# Fitting a nanobody to a DUF411 domain-containing protein

This site on a DUF411 domain-containing protein poses a mixed chemical problem. Lysines, aromatic and aliphatic side chains, and exposed loop backbone lie close together, so a binder must accommodate charge, nonpolar packing and hydrogen bonds at once. All structures and binding outcomes here are computed by a model, not measured.

Target sequence: MINKYLKIAVVMLLSPAFANANEHNHADNHDVTPLELIVYKTPTCGCCKKWITHIEDKGIVAHSKDFRNIGNIKTKYGIKPNYRSCHTAVSRNGFAFEGHIPAKFIQQFLSEEHPNAIGLSVPAMPVGSPGMEVDDRFMPYNVLILFKDGTSKVYAKVKTYEEQF

Starting nanobody: EVQLVESGGGLVQTGDSLRLSCAASGSTFSKYPMAWFRQAPGKQRELVARVLVPGTTIYADFAKVRFTISRDTAKQTVYLQMSSLRPEDTAVYYCAVDFFLDEYWGQGTQVTVSS

Predicted structure:
Amino acid sequence: MINKYLKIAVVMLLSPAFANANEHNHADNHDVTPLELIVYKTPTCGCCKKWITHIEDKGIVAHSKDFRNIGNIKTKYGIKPNYRSCHTAVSRNGFAFEGHIPAKFIQQFLSEEHPNAIGLSVPAMPVGSPGMEVDDRFMPYNVLILFKDGTSKVYAKVKTYEEQF
Amino acid sequence: EVQLVESGGGLVQTGDSLRLSCAASGSTFSKYPMAWFRQAPGKQRELVARVLVPGTTIYADFAKVRFTISRDTAKQTVYLQMSSLRPEDTAVYYCAVDFFLDEYWGQGTQVTVSS
Repeated sequence: MINKYLKIAVVMLLSPAFANANEHNHADNHDVTPLELIVYKTPTCGCCKKWITHIEDKGIVAHSKDFRNIGNIKTKYGIKPNYRSCHTAVSRNGFAFEGHIPAKFIQQFLSEEHPNAIGLSVPAMPVGSPGMEVDDRFMPYNVLILFKDGTSKVYAKVKTYEEQF
Repeated sequence: EVQLVESGGGLVQTGDSLRLSCAASGSTFSKYPMAWFRQAPGKQRELVARVLVPGTTIYADFAKVRFTISRDTAKQTVYLQMSSLRPEDTAVYYCAVDFFLDEYWGQGTQVTVSS
């Protein structure tokens, strides 16, 4: 009977703000910086702009940089031709995000450890992907994880429009 | 701020090996992607190799067999180990740090490969 009441109120004494005294109380949650991406695109890419709106709606800060040709940018970040799309986004720590990737997968990928990855890709411009909406049409697509050896694997399958959010 | 000091360049012969070093001052070295670029006379600057913050490496096609980029966090240094050097590897080699919105470059080190 007495052992059933091993309800030590330890949980209600959680003070995560003081758990990190080694951090000098300086910035556990004060210095949370939003995720930022540089988005390389051509000046006239309408679907790129719509994709930027999508990621900004999800709390990502986008810094667009316009060039007439971004092929050299894709080569710089290791994006092989068969994985290419209309725009290339890059994170502060150097990962590349090629094409109309749903923001949630970018956020998920950056929270994970990927020792051999260079980033993610949605090749081409699948209809219904973020920034590629056409009425109520949707083409199922894969988000690929790209590796430094030039190979890829399926990171996520997007079967419905709603799975992008 | 960050200063990049490149070293290890010089005159070598075809088939030789050479290690370039780029020492970064300050505490920011391990927090940023770093790269080696090269520029031969009359050509545009081109990527040789890049190392991301998590440690992933990216190589230009010409470099992926013969060259190795590495990072020593304790020494705040990035290296380019070059082997089986050829006359076409003759260039000024630049170290770069990617501060995200800005890119900072060293002054470069000359590598000359004689036949």

Numbering is sequential along each chain, with no antibody scheme. Each design makes replacements in the incumbent, the best nanobody so far, and is compared with it.

## T56G

What happens when CDR2 position 56 loses its side chain?

Prediction: The modelled interaction gets much weaker, and the incumbent stays. T56 hydrogen-bonds to the backbone of target P115 and A117 and packs against K148. The glycine design has no reliable pose, plausibly because it lacks the hydroxyl and loosens the loop.

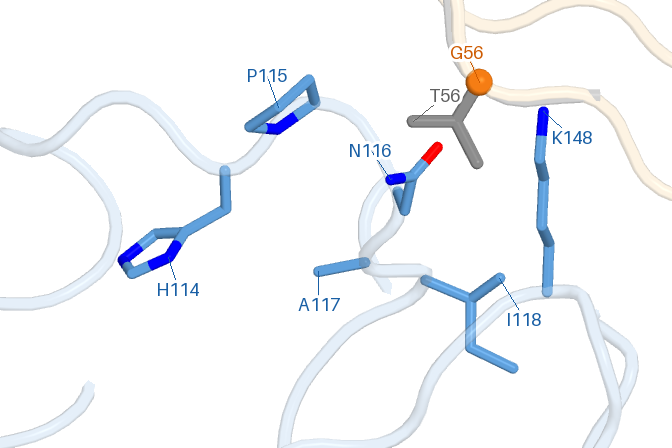
T56G, laid onto the earlier pose, near target P115, A117 and K148, with the old side chain gray, the new residue orange and the target blue. The close-ups each come from a single predicted structure, whose polar contacts are dashed; the text follows the consensus of the predictions, so the two can differ.

## T56S

How does serine fare there?

Prediction: Predicted affinity rises, and T56S is carried forward. Serine keeps the backbone hydrogen bonds but loses the K148 contact. Binder I58 gains target G78, while binder R50 stops packing on target K76. A hydroxyl without the methyl may let CDR2 settle better.

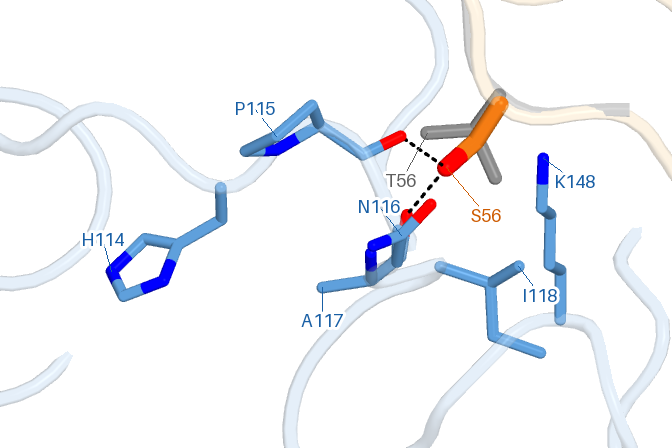
T56S near target P115, A117 and K148, with the old binder laid onto the new pose.

## T28N + S56T

What if threonine returns alongside a CDR1 asparagine?

Prediction: The pair is expected to reduce affinity and is dropped. Neither residue at 28 holds a target contact. T56 undoes the previous contact changes, so it is the likelier cause, given the direct comparison with serine above.

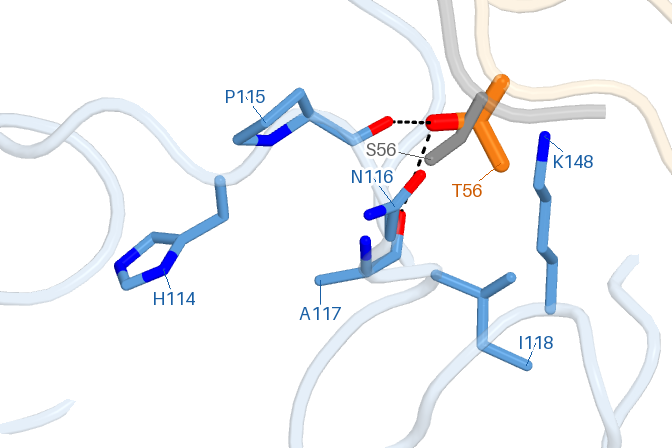
S56T beside target P115, A117 and K148.

## V53R

Can arginine stand in for this CDR2 valine?

Prediction: The replacement is predicted to be very damaging and is dropped. V53 packs against target N93, and their backbones hydrogen-bond. With arginine, the model finds no dependable pose. A long, charged side chain may disrupt that close pairing.

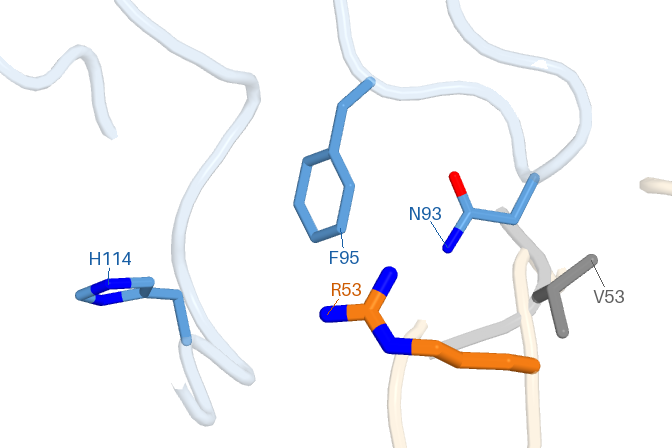
V53R near target N93, F95 and H114.

## F100W

What does a larger ring do in CDR3?

Prediction: Predicted affinity falls sharply, so F100 stays. Phenylalanine nestles against target E36, L37, I38, H63, S91 and R92. Tryptophan keeps these except H63, but the binder sits differently, suggesting that this incumbent accommodates the ring poorly.

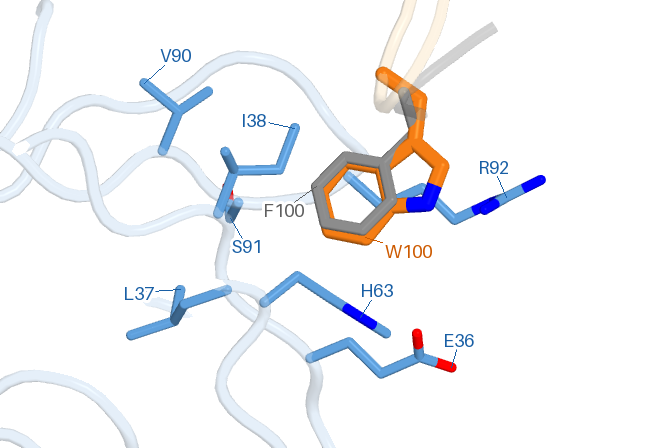
F100W among target E36, L37, I38, H63, S91 and R92.

## R50A

What follows from removing this CDR2 arginine?

Prediction: The modelled interaction gets far weaker, and R50 stays. Arginine lies near the like charge of target K76 but also packs on Y77. Alanine makes no lasting contact, and the pose changes. The long side chain's support apparently outweighs any repulsion.

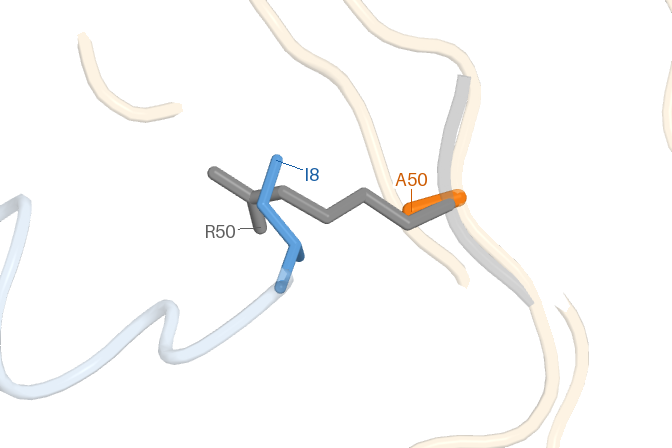
R50A with target I8, the old binder laid onto the new pose.

## M34S + L52I

How do a smaller CDR1 residue and a rebranched CDR2 residue combine?

Prediction: Predicted affinity is higher, and both enter the incumbent. Position 34 has no stable target contact either way. I52 packs on target G94 and F95 as leucine does, and binder R50 regains its packing on target K76. Subtle loop reshaping is possible, but neither replacement can be credited alone.

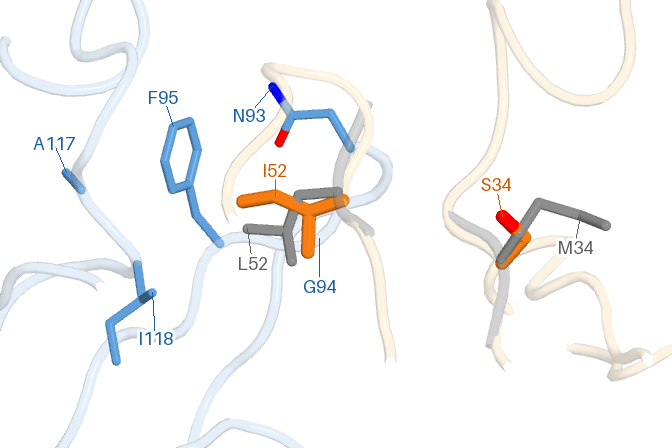
L52I + M34S, with target G94, F95 and their neighbors.

## I58W

How does tryptophan fare at CDR2 position 58?

Prediction: It is expected to reduce affinity greatly and is dropped. I58 fits against target Y77, G78 and I118, whereas W58 yields no trustworthy pose. The bulky ring probably exceeds the available room.

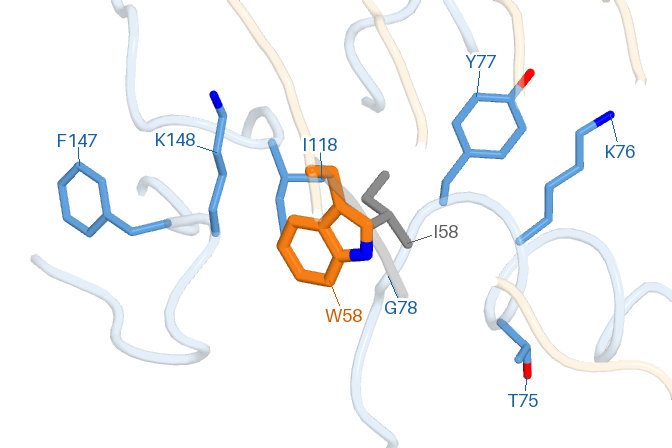
I58W near target Y77, G78 and I118.

## D98Y

What if this CDR3 acid becomes aromatic?

Prediction: Predicted affinity is far lower, so D98 stays. Aspartate hydrogen-bonds to target Y77, while the tyrosine design cannot be placed reliably. Added bulk and the loss of negative charge near target K76 could both contribute.

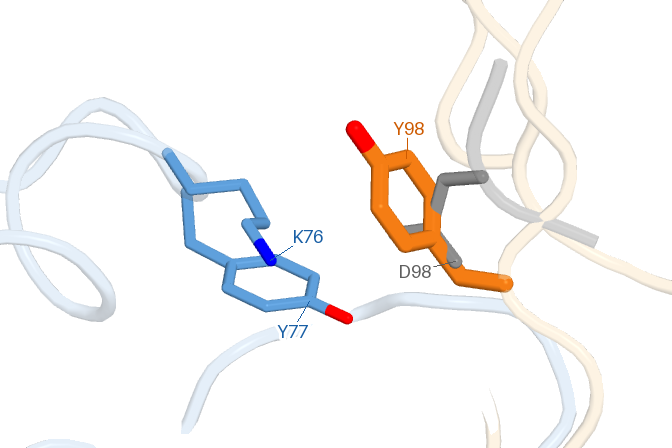
D98Y beside target K76 and Y77.

## F99K

What does lysine do at the next CDR3 position?

Prediction: The replacement is predicted to be advantageous and joins the incumbent. F99 only grazes target R92, and K99 has no persistent contact. Binder D98 trades its Y77 hydrogen bond for a salt bridge with target K76, and binder D61 pairs with target K80. The benefit therefore seems indirect.

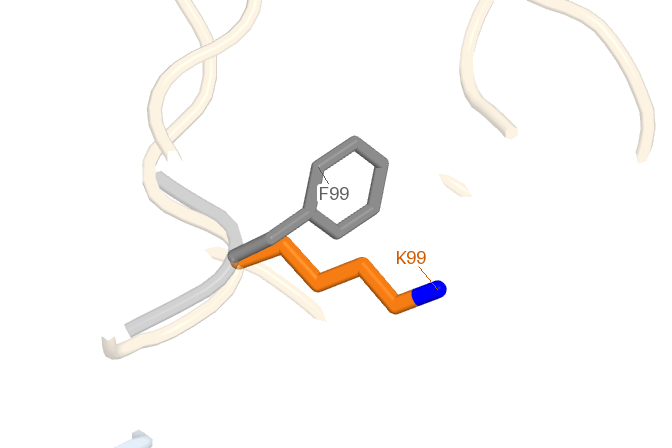
F99K, with no target residue close enough to draw.

## F100W

How does this replacement fare in the present incumbent?

Prediction: Predicted affinity is about unchanged, and F100 stays. Tryptophan now keeps all of phenylalanine's contacts, including target H63. The earlier penalty seems to depend on the surrounding sequence, though which intervening replacement matters is unknown.

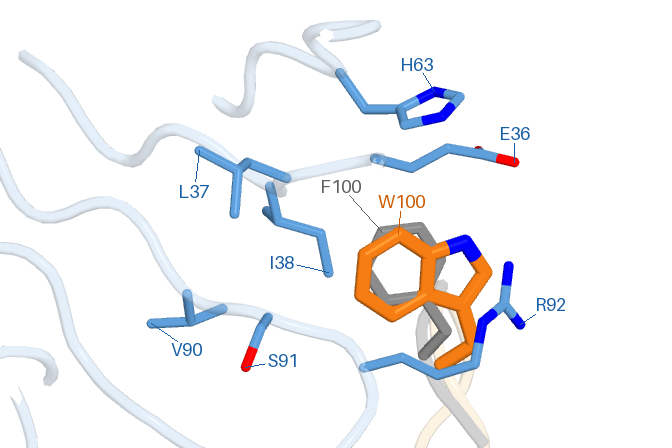
F100W with target E36, L37, I38, H63, S91 and R92.

## S56I + D98Q

What happens with isoleucine in CDR2 and a neutral amide in CDR3?

Prediction: The modelled interaction gets much weaker, and the pair is dropped. In the incumbent, S56 bonds to the target's P115 and A117 backbone and now packs on K148, while D98 pairs with target K76. The new design lacks both hydroxyl and charge and has no credible pose. Either loss could be responsible.

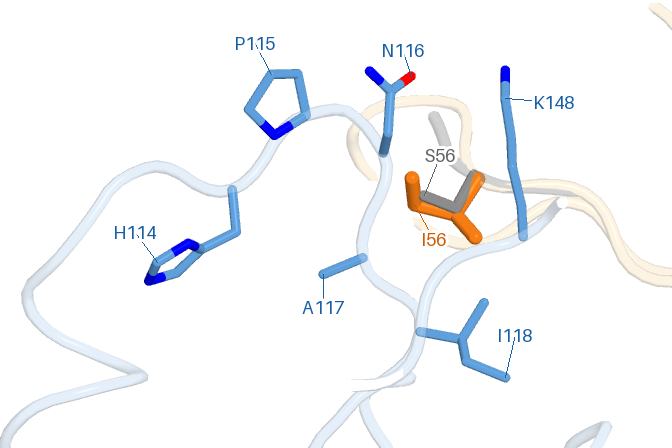
S56I, laid onto the earlier pose, near target P115, A117 and K148.

## S34M + I52L

What if these positions revert to their starting residues?

Prediction: Predicted affinity falls, so S34 and I52 stay. M34 makes no steady contact, and L52 still meets target G94 and F95. However, binder S56 loses its P115 hydrogen bond and K148 packing, and binder D98 loses its K76 salt bridge. One or both positions may help align other contacts.

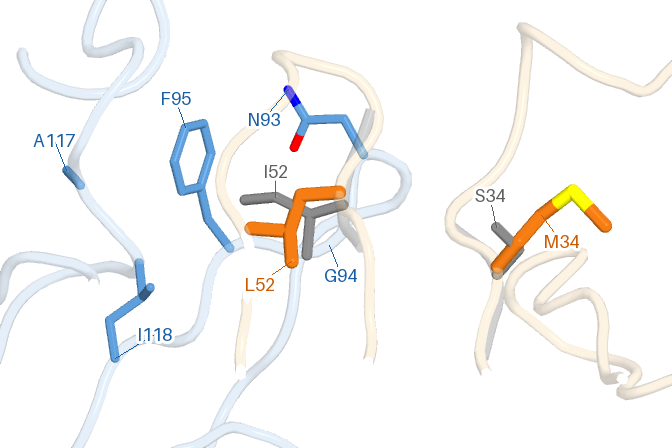
I52L + S34M, with target G94, F95 and nearby residues.

## D98E

Does the length of the CDR3 acid matter?

Prediction: Glutamate is predicted to be tolerated without gain, and D98 stays. The salt bridge to target K76 survives, and binder R50's charge is no longer close to that lysine. Charge appears to matter more than exact length.

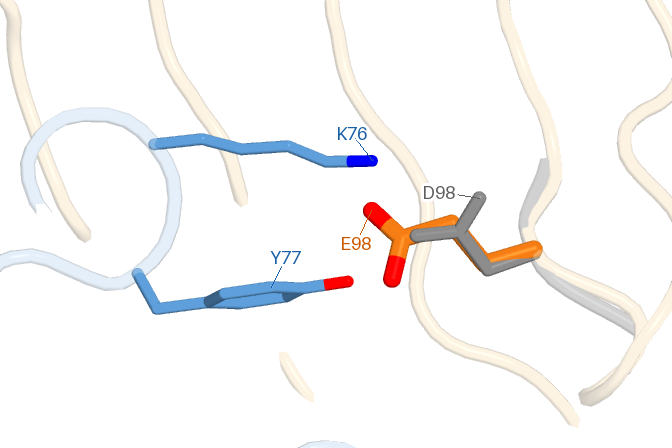
D98E beside target K76 and Y77.

## I58V

What does trimming a carbon from this CDR2 isoleucine do?

Prediction: The modelled interaction stays about as strong, and I58 remains. Valine keeps target Y77 and G78 but loses I118, and the salt bridge from binder D61 to target K80 disappears. Neither lost contact seems essential here.

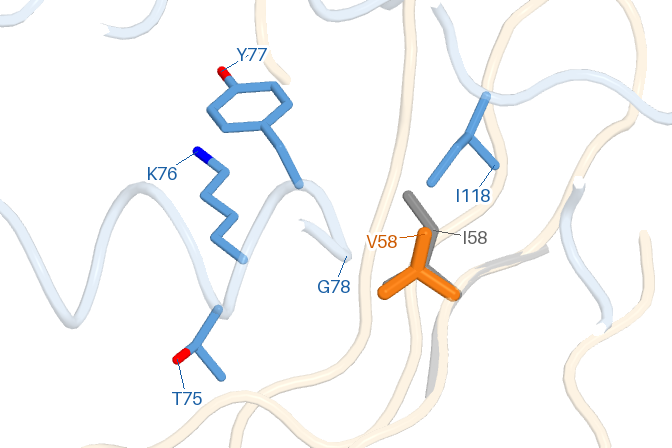
I58V near target Y77, G78 and I118.

## T57L

How does leucine fare at CDR2 position 57?

Prediction: Predicted affinity drops steeply, and T57 stays. Threonine only brushes target I118 and K148. Leucine holds no contact, and the binder adopts another pose. Such slight contacts do not explain the loss, though threonine may support the loop's shape.

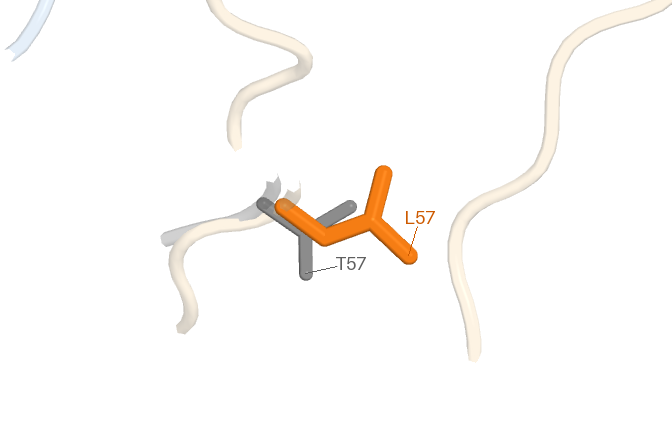
T57L, with the old binder laid onto the new pose and no target residue close enough to draw.

## The resulting nanobody

The best design overall carries M34S + L52I + T56S + F99K. Its predicted affinity is far higher than that of the start, and its interface is modelled with confidence.

Final sequence: EVQLVESGGGLVQTGDSLRLSCAASGSTFSKYPSAWFRQAPGKQRELVARVIVPGSTIYADFAKVRFTISRDTAKQTVYLQMSSLRPEDTAVYYCAVDKFLDEYWGQGTQVTVSS

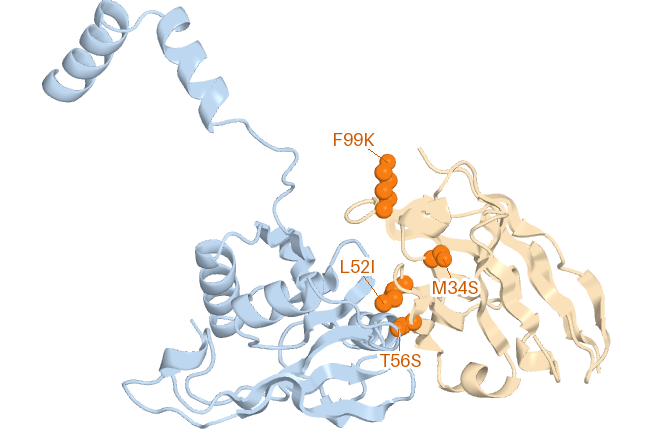
The whole final complex, with the target pale blue, the binder pale orange and side chains that differ from the start as orange spheres.

## What this target wants

The predictions favor a closely fitting CDR2. Binder position 56 suits a small hydroxyl side chain facing the target's P115 and A117 backbone, with serine ahead of threonine. V53 lies against target N93, I52 against G94 and F95, and isoleucine or valine at 58 against Y77 and G78. R50 is worth keeping despite the nearby positive charge.

In CDR3, they favor an acid at 98 for target K76, which binder E103 also engages, and an aromatic ring at 100 against target E36, L37, I38, H63, S91 and R92. Phenylalanine is the safer ring, since tryptophan depends on context. K99, and S34 together with I52, are also favored, although 99 and 34 make no steady contact.

The replacements to avoid, according to the predictions, are glycine at 56, alanine at 50, arginine at 53, leucine at 57, tryptophan at 58, tyrosine at 98, and the combination S56I + D98Q.